# Fitting a minibinder to a DUF5615 domain

How does a small protein hold a surface that mixes charged side chains, nonpolar patches and exposed backbone? Each polar group it buries gives up water and needs a new partner, while each nonpolar patch needs a matching shape. Our target, a DUF5615 domain-containing protein from Bacteroidota, poses this problem to a 65-residue binder. All structures and binding effects here are computed, and none is measured.

The target sequence: MKALFVADERVDFRIVKALRLYGAEVFAICEEQPSINDQEVLHIAVSKNAVLITEDKDFGELVFRLRLPHKGVILGRMKDVNFKIENVAAAIYQNFELLHNRFSVINERRLRIKE

The starting binder: NPGYREIPVKRSVKEFIERLAPIIGEKRARKLVAEGIRQGIPLEAEDDDEYDEIMRRLIELDAQQ

Modelled complex:
């Protein structure tokens, strides 16, 4: 299955560039439809059957409390501004099939995938 | 925490770029490592032997261009 992502507007664009370089298709909200709200972003990702990448923890509320549908969500929690972007992007790319339809959290050291 | 899978984010991808860059330049090193990822080369090494094997595969890939 080809890796397909939607990147929320606040995602570090270096992640988008790395994923594309690795071979993923990435729909970046900042390029296509800037300034739309979180529910609209999630809807776009569902419509594309894509995994959503975001750093906004409010997507956890949308998925778990409001039970909105999704095709996978990766919540980025990188704290170091100089994190190794290539390592994080590689973990996302290489695990796409596990990430699809699941809520996941990634930081500089670990990718946690809710089964 | 039951119901979670944890996968380490290994350090190796950036390190391979950093080791190749002095030899072939940073731009070419980044492209080579990215091509290795595209082809499924596991850019994760726990010891020097695994590291050397991955370096050999990357060098072979570069030579095919």
């Amino acid at each position: 299955m080809k890796a397909l992502f939607v990147a929320d507007e606040r995602v570090d664009f270096r992640i988008v560039k790395a994923l594309r370089l690795y071979g993923a298709e990435v729909f970046a909200i900042c390029e296509e439809q800037p300034s739309i709200n979180d529910q609209e972003v999630l809807h776009i990702a569902v419509s594309k059957n894509a995994v959503l990448i975001t750093e906004d923890k409010d997507f956890g509320e949308l998925v778990f409390r409001l039970r909105l549908p999704h095709k996978g969500v990766i919540l980025g929690r990188m704290k170091d501004v100089n994190f190794k972007i290539e390592n994080v992007a590689a973990a996302i790319y290489q695990n796409f099939e596990l990430l699809h339809n699941r809520f996941s959290v990634i930081n500089e050291r670990r990718l946690r995938i809710k089964e | 925490n039951p119901g979670y899978r944890e996968i380490p984010v290994k350090r190796s991808v950036k390190e391979f770029i950093e080791r190749l860059a002095p030899i072939i330049g940073e731009k070419r090193a980044r492209k080579l490592v990215a091509e290795g990822i595209r082809q499924g080369i596991p850019l994760e090494a726990e010891d020097d032997d695994e590291y050397d094997e991955i370096m050999r595969r990357l060098i072979e890939l570069d030579a095919q261009q």

At the start, binder G3, R5, I7 and V9 pair backbone to backbone with target E115, I113, L111 and R109. The binder's first two helices lie against target Y22, E86, N87 and their neighbours. Every substitution is in the binder, and each mutant is made from and compared with the reference, the best design so far.

## E44D

Does E44D weaken the binder's hold? No, the predicted hold is about the same, and the reference stays. The substitution shortens an acidic loop residue that has no lasting target contact in either form. Binder K10 loses its backbone hydrogen bond to target N87 at no evident cost.

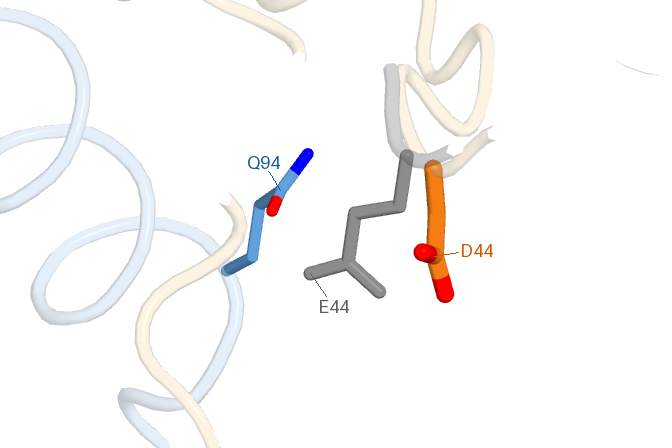
E44D and target Q94, with the old side chain gray, the new one orange and the target blue. The close-ups each come from a single predicted structure, whose polar contacts are dashed; the description keeps to bonds found in a majority of the models.

## E15A + Y51T

Does E15A + Y51T bring a gain in affinity? Yes, predicted affinity improves, and this mutant becomes the reference. Position 15 in the first helix and position 51 in the third make no persistent target contact before or after, and binder K10 loses its bond to target N87. The contacts do not explain the gain.

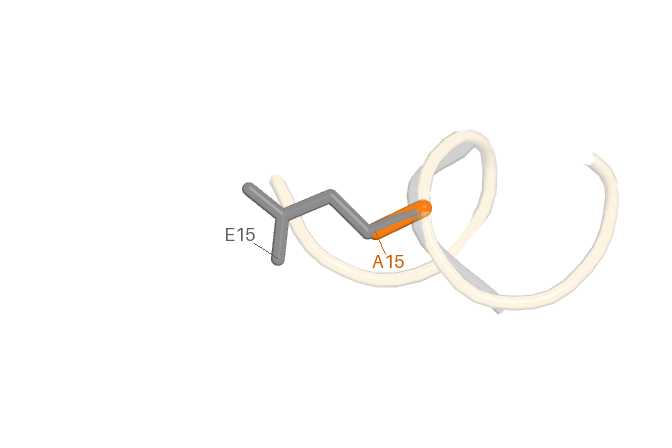
E15A, with no target residue near enough to draw.

## S12L + V13H

Can you tell whether S12L + V13H improves affinity? Predicted affinity drops, so we keep the reference. In the first helix, position 12 only grazes target N87 either way, while H13 keeps valine's packing against target E86 and N87. Binder R11 and K14 lose backbone hydrogen bonds to that asparagine, and K14 loses its salt bridge to target E86. The larger side chains may unsettle this helix, although binder K10 regains its bond.

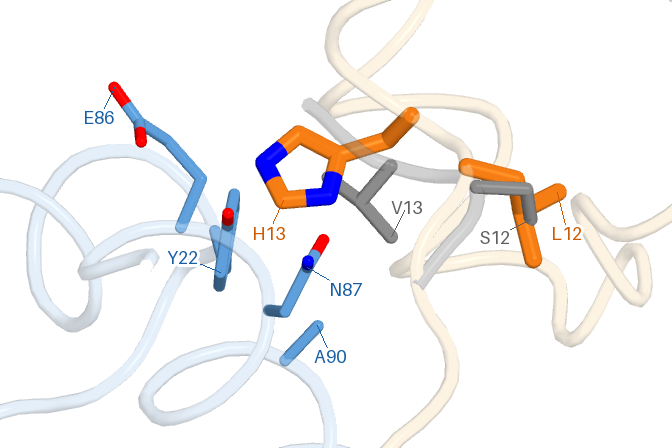
V13H and S12L with target Y22, E86, N87 and A90.

## R30E + G40N + E46K

Is it true that R30E + G40N + E46K impairs recognition? No, modelled recognition improves, and all three are carried forward. In the second helix, R30E replaces a salt bridge to target E86 with a close approach of like charges, normally a penalty. Positions 40 and 46 stay out of steady contact, so the interface offers no clear explanation.

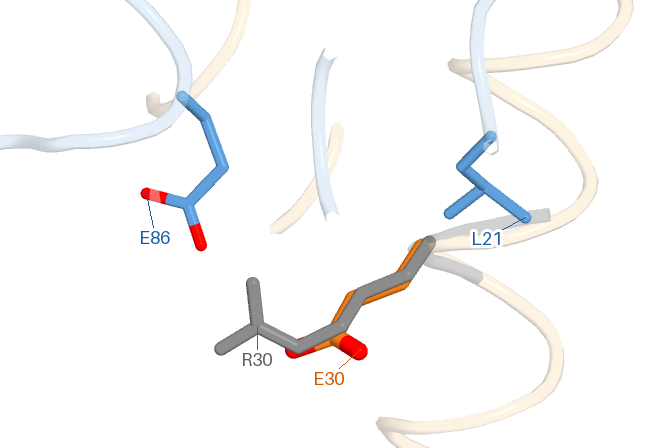
R30E with target L21 and E86.

## P8S + G36V + I41A + L58A

Is P8S + G36V + I41A + L58A likely to reinforce the interaction? Yes, it is predicted to, giving a new reference. The binder shifts its pose. Previously out of contact, position 58 in the third helix now rests on target F64 and F103, and position 41 in the second meets target R109. Binder S8 and V36 only brush the target.

Elsewhere, binder F16 reaches target Y22, and binder S12 hydrogen-bonds to target N95. The new seating probably underlies the gain, but no single substitution can claim it.

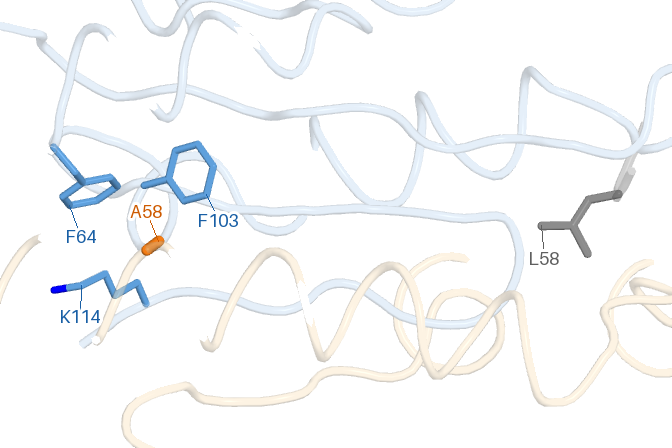
L58A with target F64, F103 and K114, the old binder laid onto the new pose.

## E6M + D48M + D62E

If we make E6M + D48M + D62E, does binding suffer? No, predicted binding holds steady, and the reference stands. On the strand, M6 still lies against target R110 and R112 but cannot form glutamate's salt bridges. Loop residue 48 loses its bridge to target R109, while E62 preserves the one to target K114. The lost charge pairs may be dispensable, or offset by a new one between binder E50 and target K57.

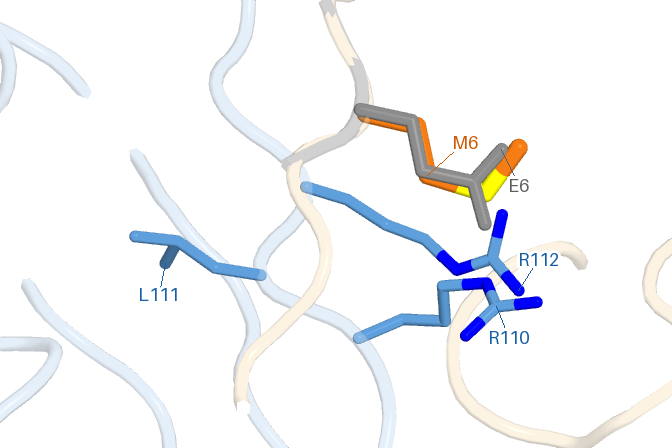
E6M with target R110, L111 and R112.

## E6T + D52L + I54V

Does E6T + D52L + I54V loosen the hold? Yes, the predicted hold is reduced, and the mutant is set aside. T6 keeps only its packing against target R110, and L52 loses a faint contact with target R112. In the third helix, I54 nestles among target K57, L75, R77, F103 and V105, whereas the shorter valine makes no stable contact. That loss plausibly matters, though the whole pose also moves.

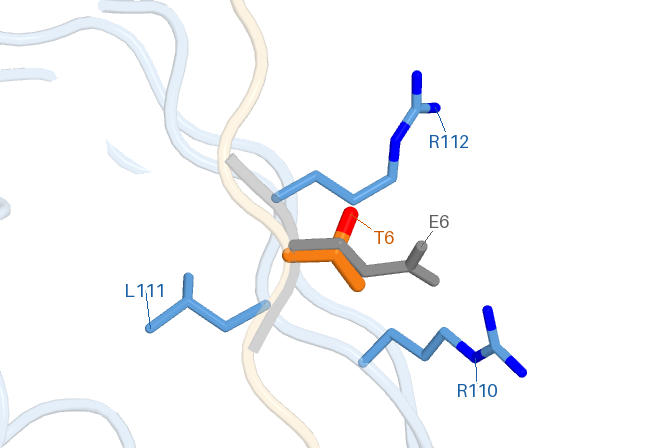
E6T with target R110, L111 and R112.

## R5E + I37D + A45G

Does affinity rise with R5E + I37D + A45G? Yes, computed affinity improves, and this becomes the reference. Strand residue 5 keeps its backbone pairing with target I113, position 37 remains out of contact, and loop residue G45 just skims target R109. Added negative charge might suit this arginine-rich surface, but the direct contacts leave the gain unexplained.

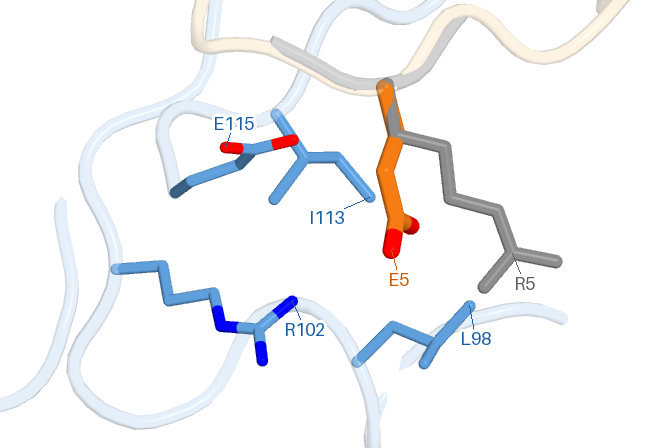
R5E with target L98, R102, I113 and E115.

## Q39E + K46E + D52V

Would you expect Q39E + K46E + D52V to improve affinity? Predicted affinity is steady, so the reference is unchanged. E39 retains the hydrogen bond to target N87 but leaves target K84, and E46 loses a backbone hydrogen bond to target R109. V52 settles against target R112, which aspartate hardly reaches. Gains and losses may cancel.

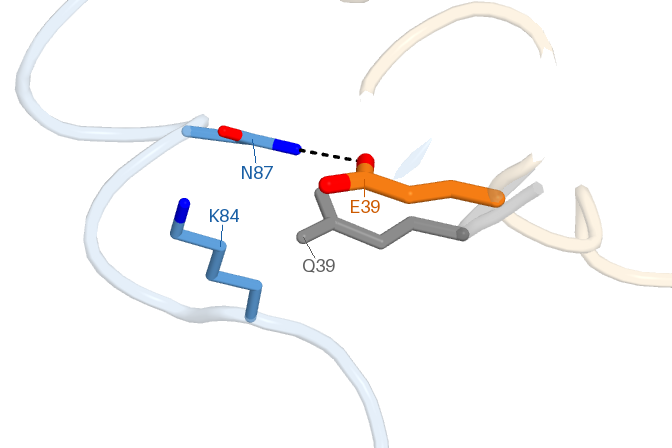
Q39E with target K84 and N87.

## E5L + A15I

Suppose someone claims that E5L + A15I impairs recognition: is that so? No, predicted recognition stays level, and neither substitution is kept. L5 adds packing against target I113 to the existing backbone bond, while position 15 remains at the fringe of target Q94. New salt bridges elsewhere accompany lost packing by binder M55. Notice that the backbone pairing at position 5 survives with arginine, glutamate or leucine.

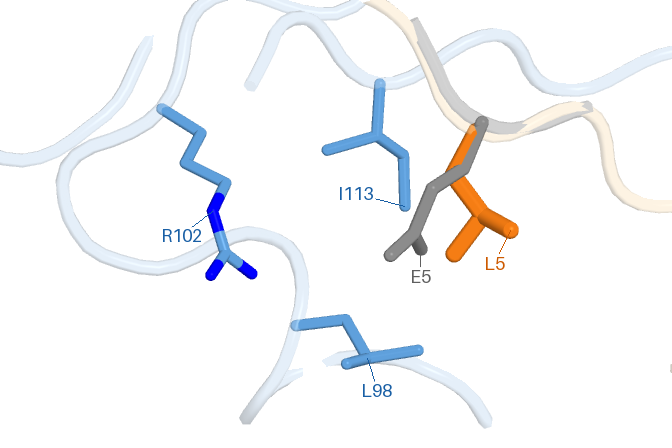
E5L with target L98, R102 and I113.

## F16S + Q39G + G45Y

Should F16S + Q39G + G45Y strengthen the interaction? No, the modelled interaction is severely undermined, and the reference stays. In the first helix, F16 covers target Y22, A90, Y93 and Q94, but serine reaches only A90. G39 gives up target K84 and N87. Although Y45 meets target R109, binder L43 loses its packing there and against target F83 and E108. Lost nonpolar coverage is a likely cause.

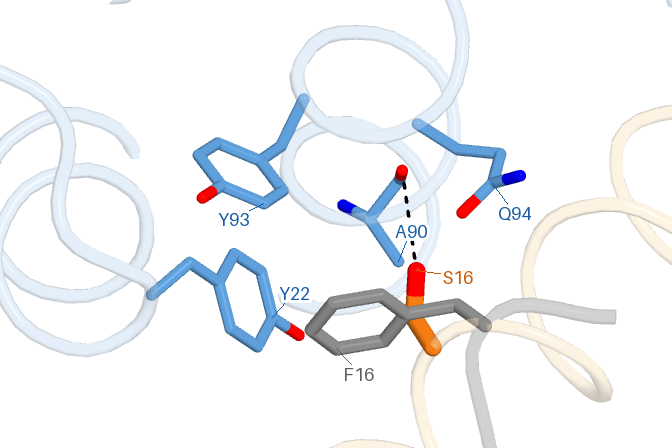
F16S with target Y22, A90, Y93 and Q94.

## K46M + T51K

Would binding suffer with K46M + T51K? Yes, predicted binding suffers greatly, and the mutant is dropped. Binder T51 by now sits against target R77, V105 and N107 and hydrogen-bonds to target R112. Lysine loses that bond and puts a positive charge beside the arginine. M46 loses the backbone bond to target R109, but the mutant containing K46E tolerates that loss, so suspicion falls mainly on T51K.

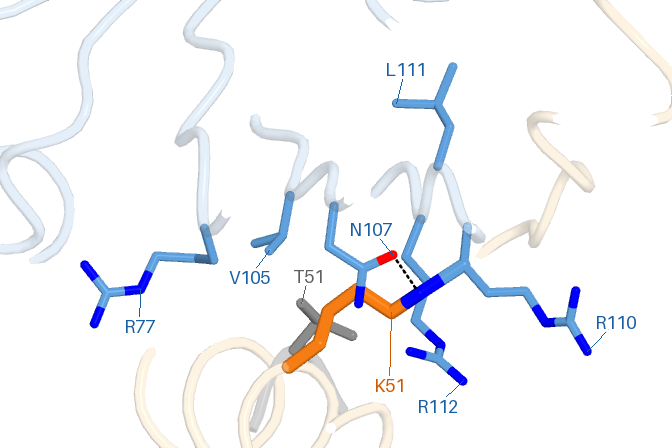
T51K with target R77, V105, N107 and R112.

## E6I + V9E + L61Y + Q64V

Does E6I + V9E + L61Y + Q64V reduce the hold? Yes, the predicted hold is far weaker, and the reference remains. No reliable bound arrangement emerges, so we can reason only from the old contacts. Binder E6 pairs with target R110 and R112, while binder L61 and Q64 meet target F64 and R67. Binder V9 tucks against target A91 and I106, where burying a carboxylate could be costly, though any of the substitutions may contribute.

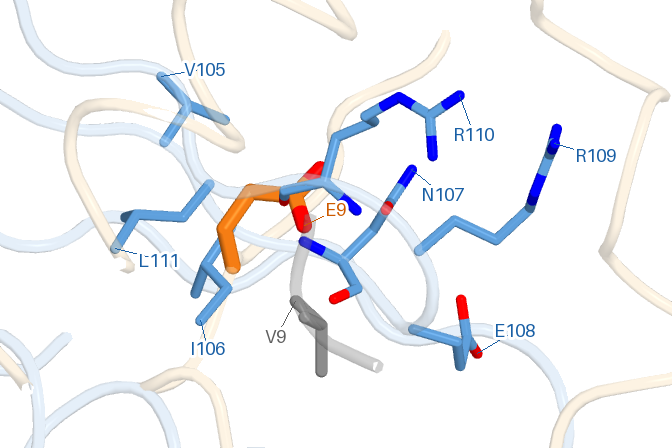
V9E with target V105 through L111, the mutant laid onto the earlier design's pose.

## L43F + Q65M

Is there affinity to be gained from L43F + Q65M? No, computed affinity is essentially unchanged, and we keep the reference. At the end of the second helix, F43 retains leucine's contacts with target F83, E108 and R109, adding target D80 and a backbone hydrogen bond to R109. Terminal residue 65 only grazes target R67 either way. A broader contact need not be a better one.

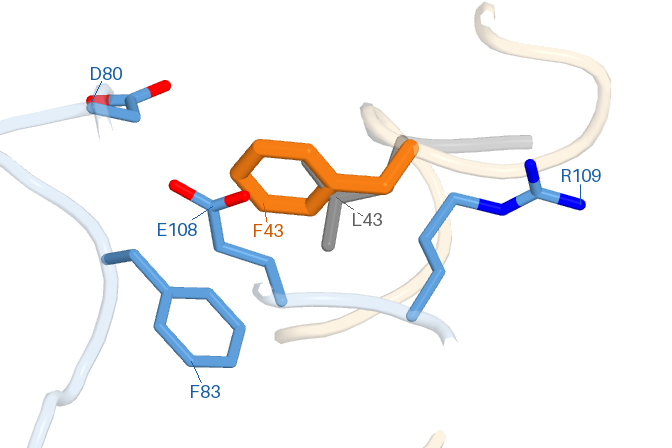
L43F with target D80, F83, E108 and R109.

## F16L + A58M

Can you say whether F16L + A58M improves affinity? Predicted affinity stays about level, and the reference stands. L16 covers the same target residues as phenylalanine, suggesting that this patch needs nonpolar bulk more than an aromatic ring. M58 keeps target F64 and F103 and extends to target G60, without evident net benefit.

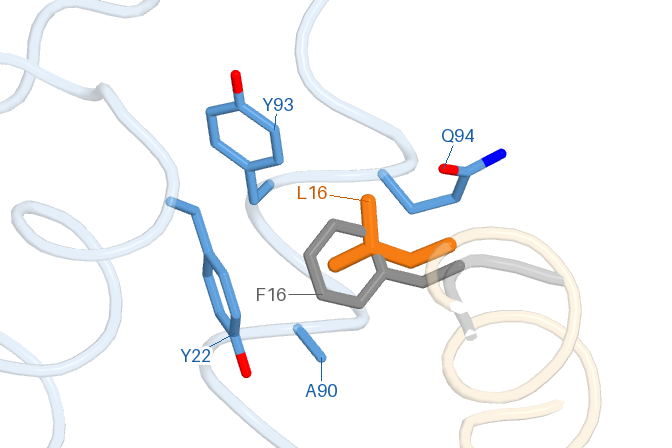
F16L with target Y22, A90, Y93 and Q94.

## V9H + K46D + I59Q

Is it fair to say that V9H + K46D + I59Q impairs recognition? Yes, modelled recognition is impaired, and the mutant is left behind. H9 adds hydrogen bonds to the backbone of target N107 and R110, and D46 forms a salt bridge with target R109. However, Q59 nearly lets go of target K114, binder I7 loses packing against target L111, and binder F16 leaves target A90 and Q94. The new polar bonds apparently fail to repay the lost packing.

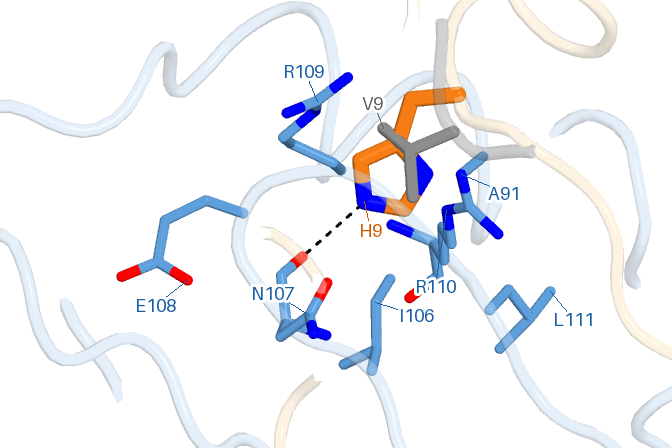
V9H with target A91 and I106 through L111.

## G3Y + D48F + I54Y

Is G3Y + D48F + I54Y likely to reinforce the interaction? No, it is predicted to undermine it, so the reference holds. Y3 keeps the backbone bond to target E115, but F48 forfeits a salt bridge to target R112. Y54 gains a hydrogen bond to target R77 while losing target F103, and binder M55 comes away from target F103 and S104. Tyrosine may fit this hollow poorly, although its effect is not isolated.

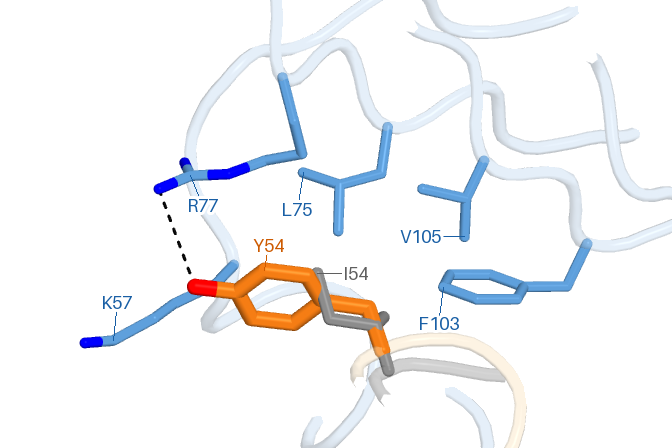
I54Y with target K57, L75, R77, F103 and V105.

## D52V

If D52V is made alone, does binding suffer? No, predicted binding improves, and the mutant becomes the reference. In the third helix, valine lies against target R112, which aspartate only brushes. Binder D48 also gains packing there and a salt bridge to target R109. Arginine offers a hydrocarbon stem as well as a charge, which may be why valine suits it. In the earlier combination, Q39E and K46E may mask this benefit.

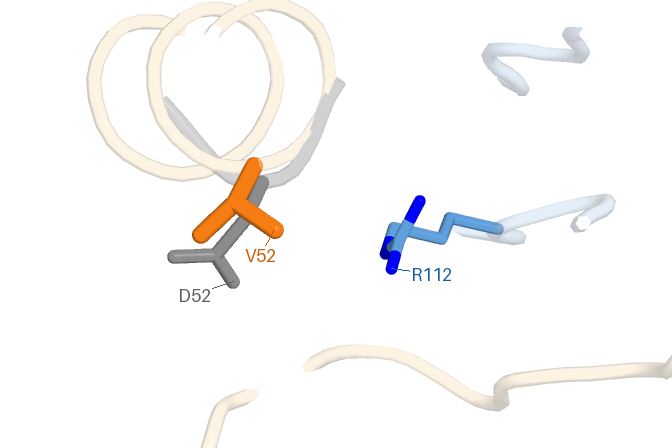
D52V with target R112.

## What this target asks of a binder

The best design overall carries R5E + P8S + E15A + R30E + G36V + I37D + G40N + I41A + A45G + E46K + Y51T + D52V + L58A. It is predicted to bind far better than the start, with a confidently modelled interface.

Its sequence: NPGYEEISVKRSVKAFIERLAPIIGEKRAEKLVAEVDRQNAPLEGKDDDETVEIMRRAIELDAQQ

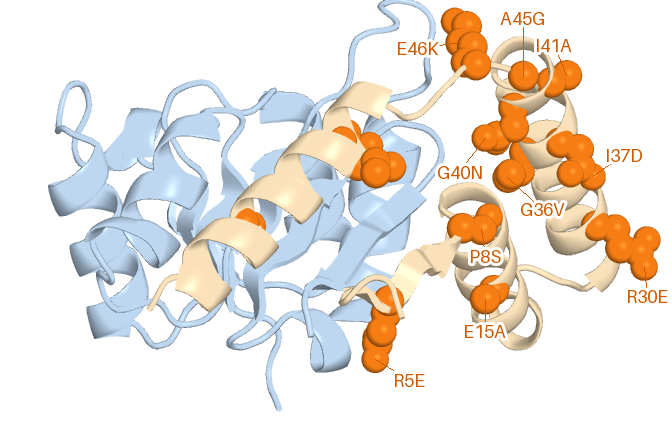
The final complex, with the target pale blue, the binder pale orange and side chains that differ from the start as orange spheres.

The predictions favor a binder that keeps the backbone pairing through positions 3, 5, 7 and 9 and flanks it with well-fitted nonpolar side chains. That means a compact valine at 9, phenylalanine or leucine at 16 against target Y22 and Y93, and leucine or phenylalanine at 43 against target F83. Along the third helix, binder I54, M55 and A58 cover the surface around target F64, L75, F103 and V105.

Near target R112, they favor a small, neutral hydrogen-bonding residue at 51, such as threonine, with valine at 52. Binder E6, D48, E50 and D62 complement the basic surface, although the charges at 6 and 48 appear negotiable.

The warnings are inferences from combined substitutions. The predictions lean against positive charge at 51, charged or bulky polar groups at 9, a small polar residue at 16, and either shrinking or enlarging I54. They favor keeping close packing over trading it for extra hydrogen bonds.